Researcher: A tyrosine on a helix of bacterial glycinamide ribonucleotide synthetase marks this site, with hydrophobic residues to one side and acidic ones to the other.

The target is: MKFKDNYCVGVVMASGGYPGRYEKGLPVEGLMKAQTEGRLVFHAGTETKDGKVVTSGGRVLTVCALADNLQDAIASAYEGVEKISFDNAHFRKDIAARASRRKFKLSRQV

The starting nanobody is: QVQLVESGGGLVQPGGSLRLSCAASGITDTVLFMGWYRQAPGKQRELVARSRHDGRLKYADSVKGRFTISRDNDKSTVYLQMNSLKPEDTAVYYCNIILVNLRGLILSDSWGQGTQVTVSS

Co-folded model of the target and the binder:
Amino acid sequence: MKFKDNYCVGVVMASGGYPGRYEKGLPVEGLMKAQTEGRLVFHAGTETKDGKVVTSGGRVLTVCALADNLQDAIASAYEGVEKISFDNAHFRKDIAARASRRKFKLSRQV
Amino acid sequence: QVQLVESGGGLVQPGGSLRLSCAASGITDTVLFMGWYRQAPGKQRELVARSRHDGRLKYADSVKGRFTISRDNDKSTVYLQMNSLKPEDTAVYYCNIILVNLRGLILSDSWGQGTQVTVSS
Repeated sequence: MKFKDNYCVGVVMASGGYPGRYEKGLPVEGLMKAQTEGRLVFHAGTETKDGKVVTSGGRVLTVCALADNLQDAIASAYEGVEKISFDNAHFRKDIAARASRRKFKLSRQV
Repeated sequence: QVQLVESGGGLVQPGGSLRLSCAASGITDTVLFMGWYRQAPGKQRELVARSRHDGRLKYADSVKGRFTISRDNDKSTVYLQMNSLKPEDTAVYYCNIILVNLRGLILSDSWGQGTQVTVSS
């Protein structure tokens, strides 16, 4: 198994109005479309209601993207956020808290 | 501060062509995306075409094969060539730039004022 250098960028999607008042129970669409091209979606404030994913908190989910460079990771995360929709969705444009450089050495077989 | 100036809109008959231009000035951060959105009355703004910083292009399904986005590498200008125009292409077209400040890892959006495209007999 080989590891490669990666940047990991996460973008939080939040309910409109958070941290103030906001609506809950809003249908979330596009999750499968967003989880393509190496993106992952981590749920926080979601729940299943009647077989559908709905919002249940202020911070709803995080779209994470991996890429070989930071610019590509940020671009991919943004593209993932665009595929997800729920009423009054808002995403945090401060991505510093979600960006990280993950460095994996290809040294296992030396 | 980023300023975006769209031009090239107008009235055109179905089947006609228009070329939109977006000139950007005041860019001080990394350009992540540069492209075009449109909004028809009573509808949500939708992506039309976008150029990613690495040259990858994205088009809305409704315009594939008819519209072409391109860039002038020596200028901060992006173009939208619109061919085979249909009445459903009638909208205000907006230029958009997404910047990233890599020092603080902050995304920002900048939008033009829009240019009207009307496709009618």

Modeller: Every structure and binding outcome here is a computed prediction, with no measurement behind it. Numbering each chain sequentially, that tyrosine is target Tyr78, contacted by binder Phe33 and Ile98. The binder's CDR3 lays leucines against target Leu70 and Ile95, while its CDR2 arginines pair with target Asp72, Glu79 and Glu82. Each mutant alters the binder and is compared with the baseline, the best design so far.

Researcher: Tell me whether leucine 107 to methionine affects binding.

Modeller: It seems to: predicted binding weakens sharply. Leu107 rests against target Ile95 and shares a backbone hydrogen bond with target Lys93. The mutant has no reliable pose, so its contacts can't explain the loss. The baseline stays.

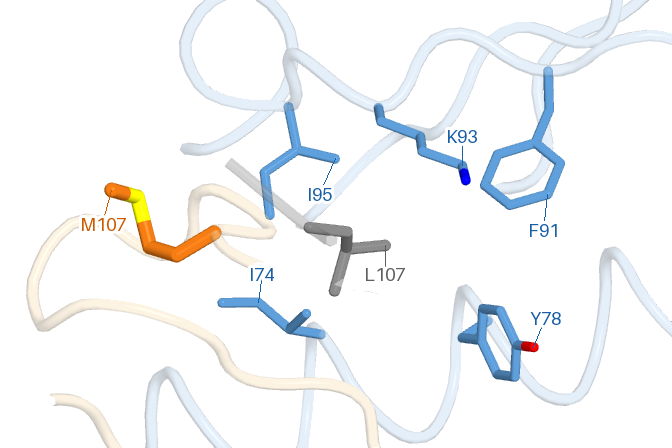
Leucine 107 (gray) to methionine (orange), overlaid on the baseline pose, with target Ile74, Tyr78, Phe91, Lys93 and Ile95 in blue. Only one of the repeated predictions is pictured each time, with dashes for its possible hydrogen bonds; only those that persist from model to model count as bonds in the text.

Researcher: Would you expect threonine 30 to aspartate to loosen the hold?

Modeller: No, it is predicted to tighten it. Either CDR1 side chain only grazes target Gln71, so the benefit may be indirect. Binder Val31 gains a backbone hydrogen bond to that glutamine as binder His53 loses its bond to it, and binder Ile106 and Leu107 now meet target Lys93 and Phe91, respectively. Asp30 joins the baseline.

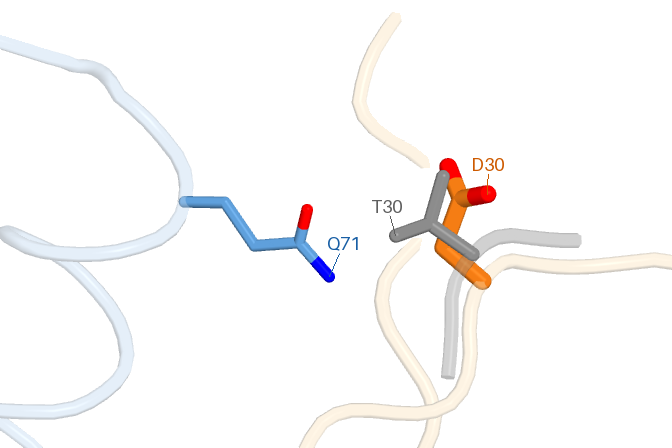
Threonine 30 to aspartate, beside target Gln71.

Researcher: On this baseline, is leucine 107 to methionine a gain-of-affinity substitution?

Modeller: No, it greatly reduces predicted affinity. Leu107 here touches target Phe91 as well as Ile95. With the more flexible methionine, the binder again can't be placed with confidence, so leucine stays.

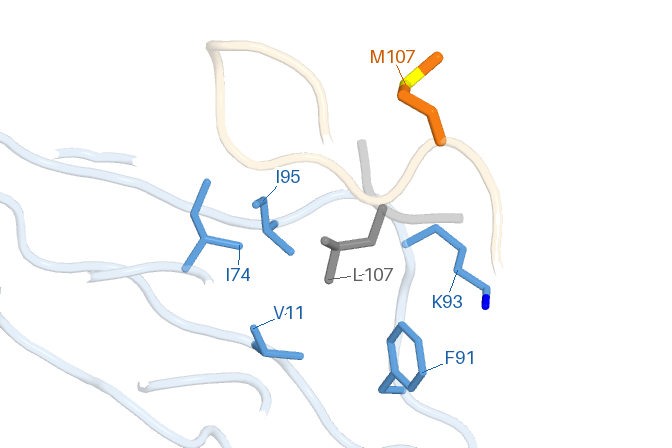
Leucine 107 to methionine, overlaid on the baseline pose, with target Val11, Ile74, Phe91, Lys93 and Ile95.

Researcher: I'm worried leucine 102 to isoleucine might wreck binding. Should I be?

Modeller: Yes, binding is predicted to worsen badly. Leu102, in CDR3, lies against target Leu70. Isoleucine branches closer to the backbone, which this version of the loop may not accommodate, but there is no dependable pose to check. Leu102 stays.

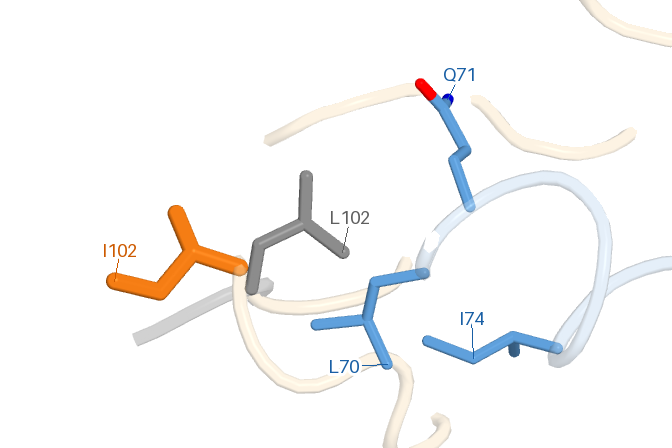
Leucine 102 to isoleucine, overlaid on the baseline pose, with target Leu70, Gln71 and Ile74.

Researcher: Is the binder worse than the baseline after phenylalanine 33 to lysine?

Modeller: Yes, it is predicted to bind far worse. This CDR1 ring covers target Ala75, Tyr78 and Glu79. Lysine could in principle pair with the glutamate, but probably can't replace that broad, flat surface. No convincing pose emerges, and Phe33 stays.

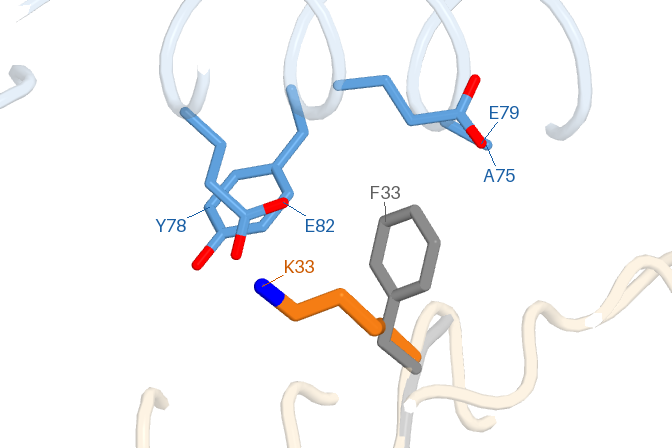
Phenylalanine 33 to lysine, overlaid on the baseline pose, with target Ala75, Tyr78, Glu79 and Glu82.

Researcher: Tell me whether isoleucine 98 to lysine, with leucine 107 to methionine, affects binding.

Modeller: It doesn't appear to in the prediction. In CDR3, Lys98 leans on target Tyr78 as isoleucine does. Met107 keeps leucine's contacts and adds target Ile74 and Tyr78, while binder Tyr37 loses a hydrogen bond to target Glu82. Lys98 seems to offset the cost of methionine alone, but the baseline stays.

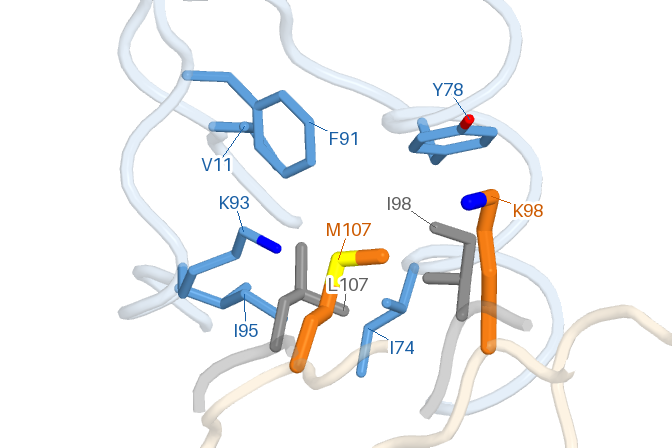
Isoleucine 98 to lysine and leucine 107 to methionine, with target Ile74, Tyr78, Phe91 and Ile95.

Researcher: Would you expect isoleucine 106 to proline to loosen the hold?

Modeller: Yes, the modelled hold loosens greatly. Ile106 sits against target Lys93, whereas proline only brushes that residue and its neighbour Asp94. Binder Leu105 loses both its packing and its backbone hydrogen bond with target Ile95, suggesting that proline's rigid ring distorts this stretch of CDR3. Ile106 stays.

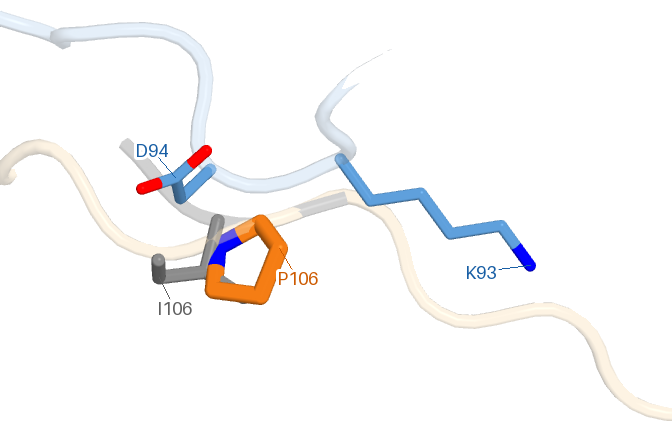
Isoleucine 106 to proline, beside target Lys93 and Asp94.

Researcher: Is isoleucine 98 to lysine, plus glycine 104 to serine, a gain-of-affinity pair?

Modeller: No, predicted affinity is about unchanged. Lys98 adds a hydrogen bond to target Tyr78, and CDR3 position 104 makes no lasting contact either way. Binder Tyr37 and Asp109 lose their links to target Glu82 and Lys93, respectively, perhaps cancelling the gain. The baseline stays.

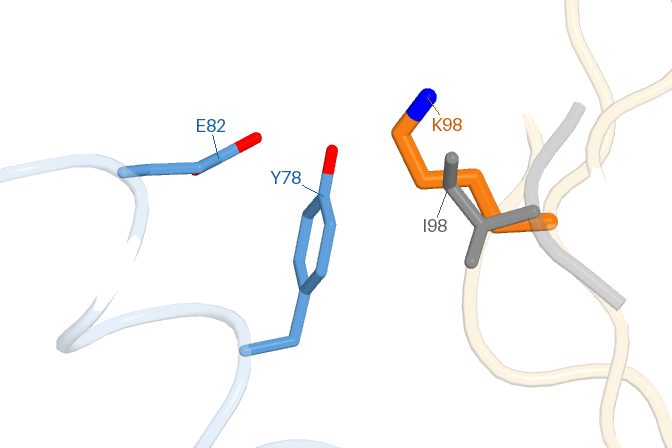
Isoleucine 98 to lysine, with target Tyr78 and Glu82.

Researcher: I'm worried aspartate 29 to phenylalanine, with leucine 107 to methionine, might wreck binding. Should I be?

Modeller: Yes, predicted binding is much worse. Asp29, in CDR1, has no stable target contact, and the mutant has no trustworthy pose. Methionine alone is already very costly on this baseline, so phenylalanine's part is unclear. Neither is adopted.

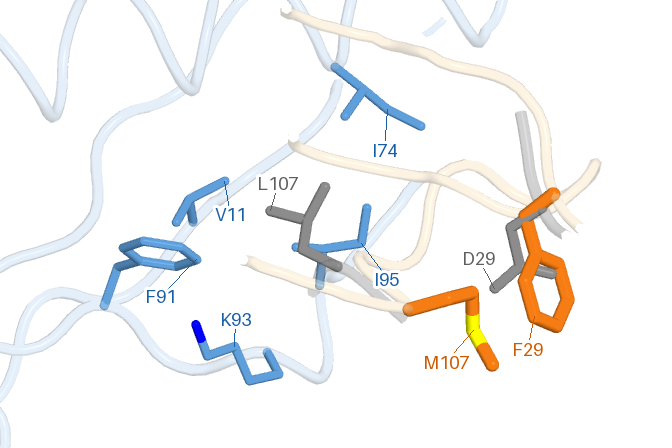
Aspartate 29 to phenylalanine and leucine 107 to methionine, overlaid on the baseline pose, with target Ile74, Phe91 and Ile95.

Researcher: Is the binder worse after glycine 104 to serine with leucine 107 to methionine?

Modeller: No, it is predicted to bind better. Met107 keeps the backbone bond to target Lys93 and extends its packing from target Phe91 and Ile95 to Ile74 and Tyr78. Ser104 has no steady partner on the target, yet it is all that separates this mutant from methionine alone. Being less flexible than glycine, it may steady the loop so that methionine can settle. Both join the baseline.

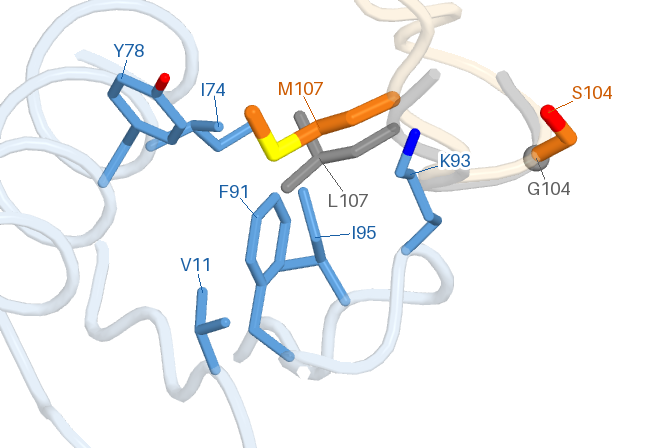
Glycine 104 to serine and leucine 107 to methionine, with target Ile74, Tyr78, Phe91, Lys93 and Ile95.

Researcher: Tell me whether arginine 50 to threonine, with arginine 52 to valine, affects binding.

Modeller: It seems to: computed binding weakens drastically. Arg50 forms a salt bridge with target Glu82, and Arg52 with target Asp72 and Glu79. Short, neutral replacements can't do that, which plausibly explains why the pose becomes uncertain. Their separate costs are unknown, and both arginines stay.

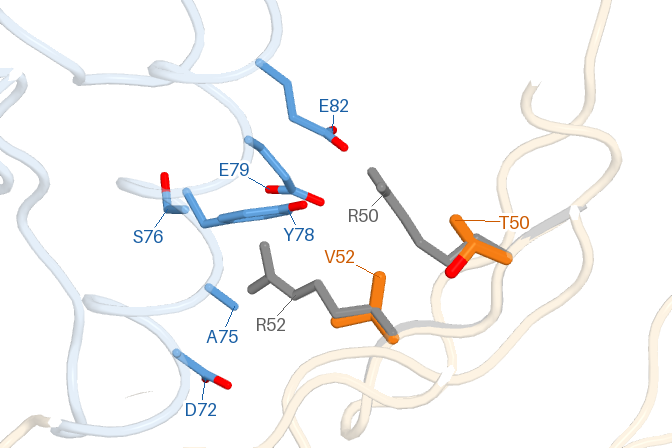
Arginine 50 to threonine and arginine 52 to valine, overlaid on the baseline pose, with target Asp72, Glu79 and Glu82.

Researcher: Would you expect leucine 102 to isoleucine to loosen this baseline's hold?

Modeller: No, the predicted hold is about the same. Isoleucine preserves the contact with target Leu70, though binder Leu32 slips off target Ala75. The loop carrying Ser104 and Met107 apparently tolerates a swap that the earlier loop does not. With no gain, Leu102 stays.

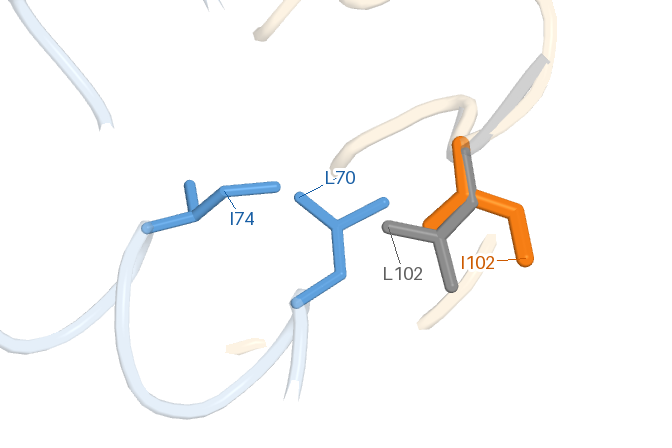
Leucine 102 to isoleucine, beside target Leu70 and Ile74.

Researcher: Is histidine 53 to valine, plus aspartate 109 to glutamine, a gain-of-affinity pair?

Modeller: No, predicted affinity falls steeply. In CDR2, valine still touches target Gln71 but lacks histidine's hydrogen bond to target Asp72. In CDR3, glutamine gives up the salt bridge to target Lys93. Binder Arg52 also loses its bridge to target Asp72 and nears the like-charged target Arg39. Either substitution could be responsible, and neither is kept.

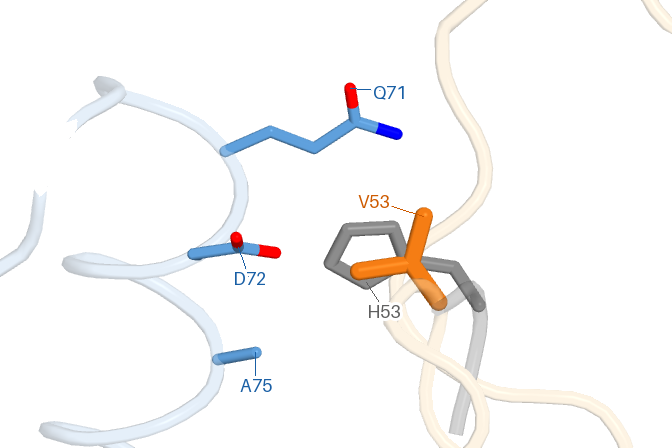
Histidine 53 to valine, with target Gln71, Asp72 and Ala75.

Researcher: I'm worried aspartate 30 to isoleucine, with methionine 107 to valine, might wreck binding. Should I be?

Modeller: Yes, binding is expected to worsen greatly. Ile30 settles against target Gln71, but binder Val31 loses its backbone bond there. Val107 holds on to target Lys93 and Ile95 while losing target Ile74, Tyr78 and Phe91. Valine looks too short for that patch, though its effect isn't isolated. The baseline stays.

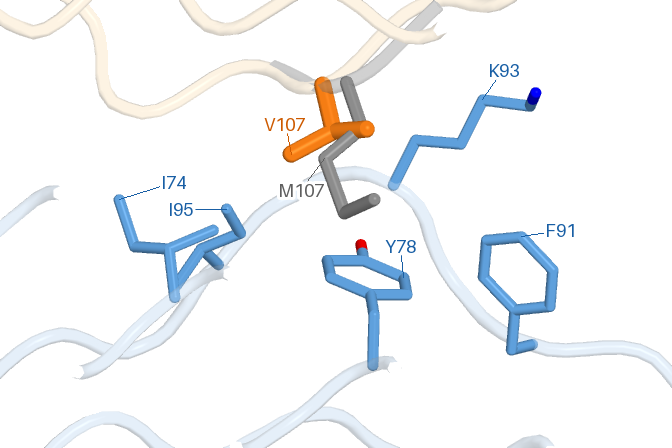
Methionine 107 to valine, with target Ile74, Tyr78, Phe91, Lys93 and Ile95.

Researcher: Is the binder worse after leucine 32 to tyrosine with isoleucine 106 to aspartate?

Modeller: Yes, far worse in the prediction. Leu32, in CDR1, fits against target Ile74 and Ala75, and Ile106 now against target Asp94. Tyrosine might crowd the helix, and aspartate might repel the target's aspartate, but without a reliable pose both are guesses. Neither is kept.

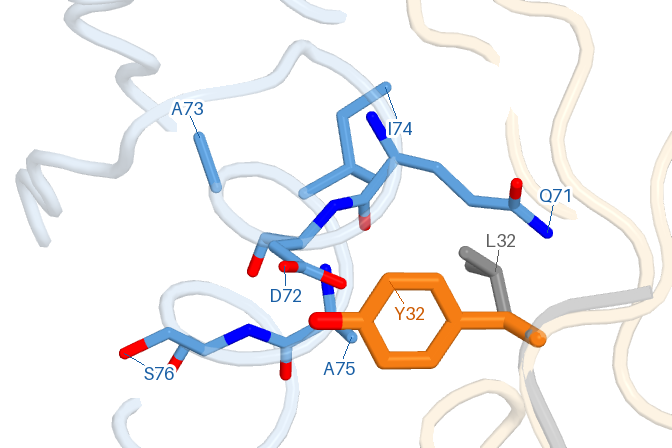
Leucine 32 to tyrosine, overlaid on the baseline pose, with target Gln71 through Ser76.

Researcher: Tell me whether valine 31 to threonine, with aspartate 54 to glutamate, affects binding.

Modeller: It seems to: modelled binding weakens severely. Thr31 keeps the backbone bond to target Gln71. In CDR2, Glu54 escapes aspartate's closeness to the like-charged target Asp72, and binder Lys58 gains a salt bridge with target Glu82. However, binder His53 loses its hydrogen bond to target Asp72, and binder Ile106 and Met107 lose target Asp94 and Phe91, respectively. Those losses may dominate, though their cause is unclear. The baseline stays.

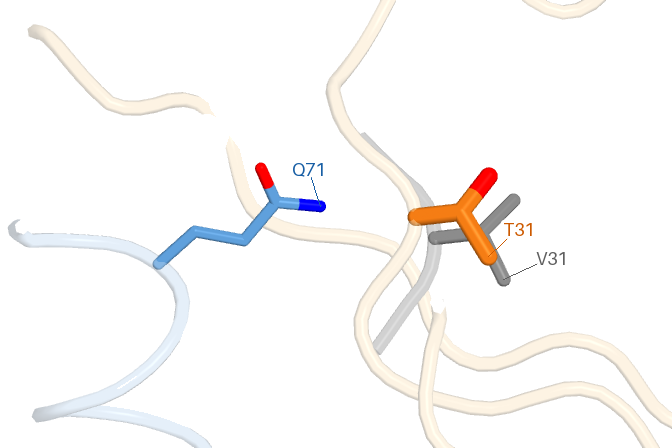
Valine 31 to threonine, beside target Gln71.

Researcher: Would you expect leucine 105 to phenylalanine, with isoleucine 106 to proline, to loosen the hold?

Modeller: Yes, it is predicted to loosen. Phe105 keeps target Leu70 and the backbone bond to target Ile95, but its packing shifts from that isoleucine to target Ala97. Proline only skims target Asp94, and binder Met107 loses target Phe91. Proline is a suspect given its earlier result, but phenylalanine may contribute. Neither is kept.

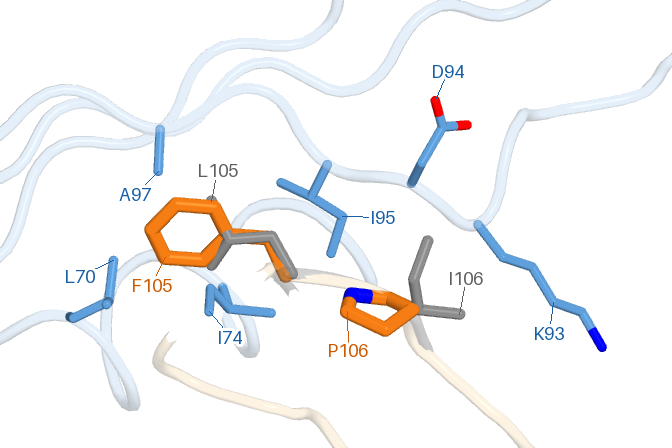
Leucine 105 to phenylalanine and isoleucine 106 to proline, with target Leu70, Lys93, Asp94, Ile95 and Ala97.

Researcher: Is aspartate 30 to threonine, plus isoleucine 98 to lysine, a gain-of-affinity pair?

Modeller: Yes, predicted affinity improves. The restored Thr30 rests against target Gln71, which aspartate only grazes, and binder His53 regains its hydrogen bond there. Lys98 keeps the packing on target Tyr78 and adds a hydrogen bond, as suits a hydrocarbon chain tipped with an amine. The credit can't be divided, and both join the baseline.

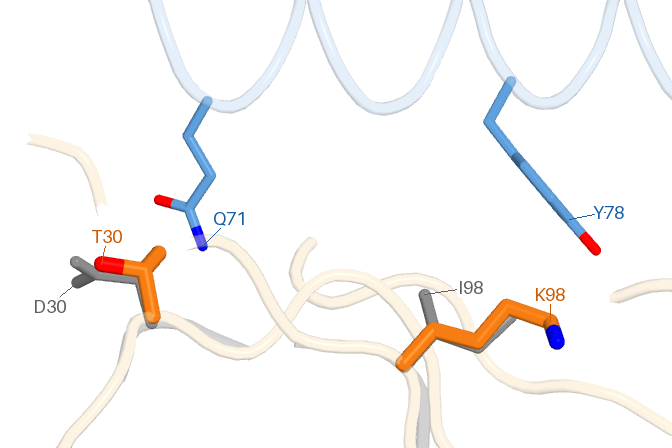
Aspartate 30 to threonine and isoleucine 98 to lysine, with target Gln71 and Tyr78.

Researcher: Which design is best overall?

Modeller: That one, with a confident modelled interface and far better predicted binding than the start. Its net substitutions are isoleucine 98 to lysine, glycine 104 to serine and leucine 107 to methionine.

Its sequence is: QVQLVESGGGLVQPGGSLRLSCAASGITDTVLFMGWYRQAPGKQRELVARSRHDGRLKYADSVKGRFTISRDNDKSTVYLQMNSLKPEDTAVYYCNIKLVNLRSLIMSDSWGQGTQVTVSS

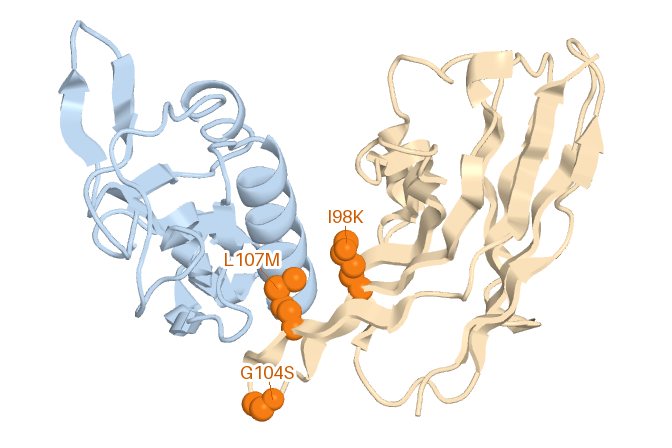
The whole final complex, with the target pale blue, the binder pale orange and side chains that differ from the start as orange spheres.

Researcher: What does this target want from a binder?

Modeller: The predictions favor hydrophobic cover for the target helix: binder Leu32, aromatic Phe33 and Leu102. They favor a long, nonpolar Met107 reaching target Ile74, Tyr78, Phe91 and Ile95, though it brings a gain only alongside Ser104. In that setting, binder Lys98 suits target Tyr78. Binder positions 105 and 107 also pair their backbones with target Ile95 and Lys93.

Around that core, the favored designs keep binder Arg50 and Arg52 facing the acidic residues, His53 hydrogen bonding to target Gln71 and Asp72, and Asp109 opposite target Lys93. The predictions argue against lysine at binder position 33 and proline at 106 and, less certainly because the substitutions come in pairs, against shortening 107 or removing those polar partners. Even conservative swaps in CDR3 need judging alongside the rest of the loop.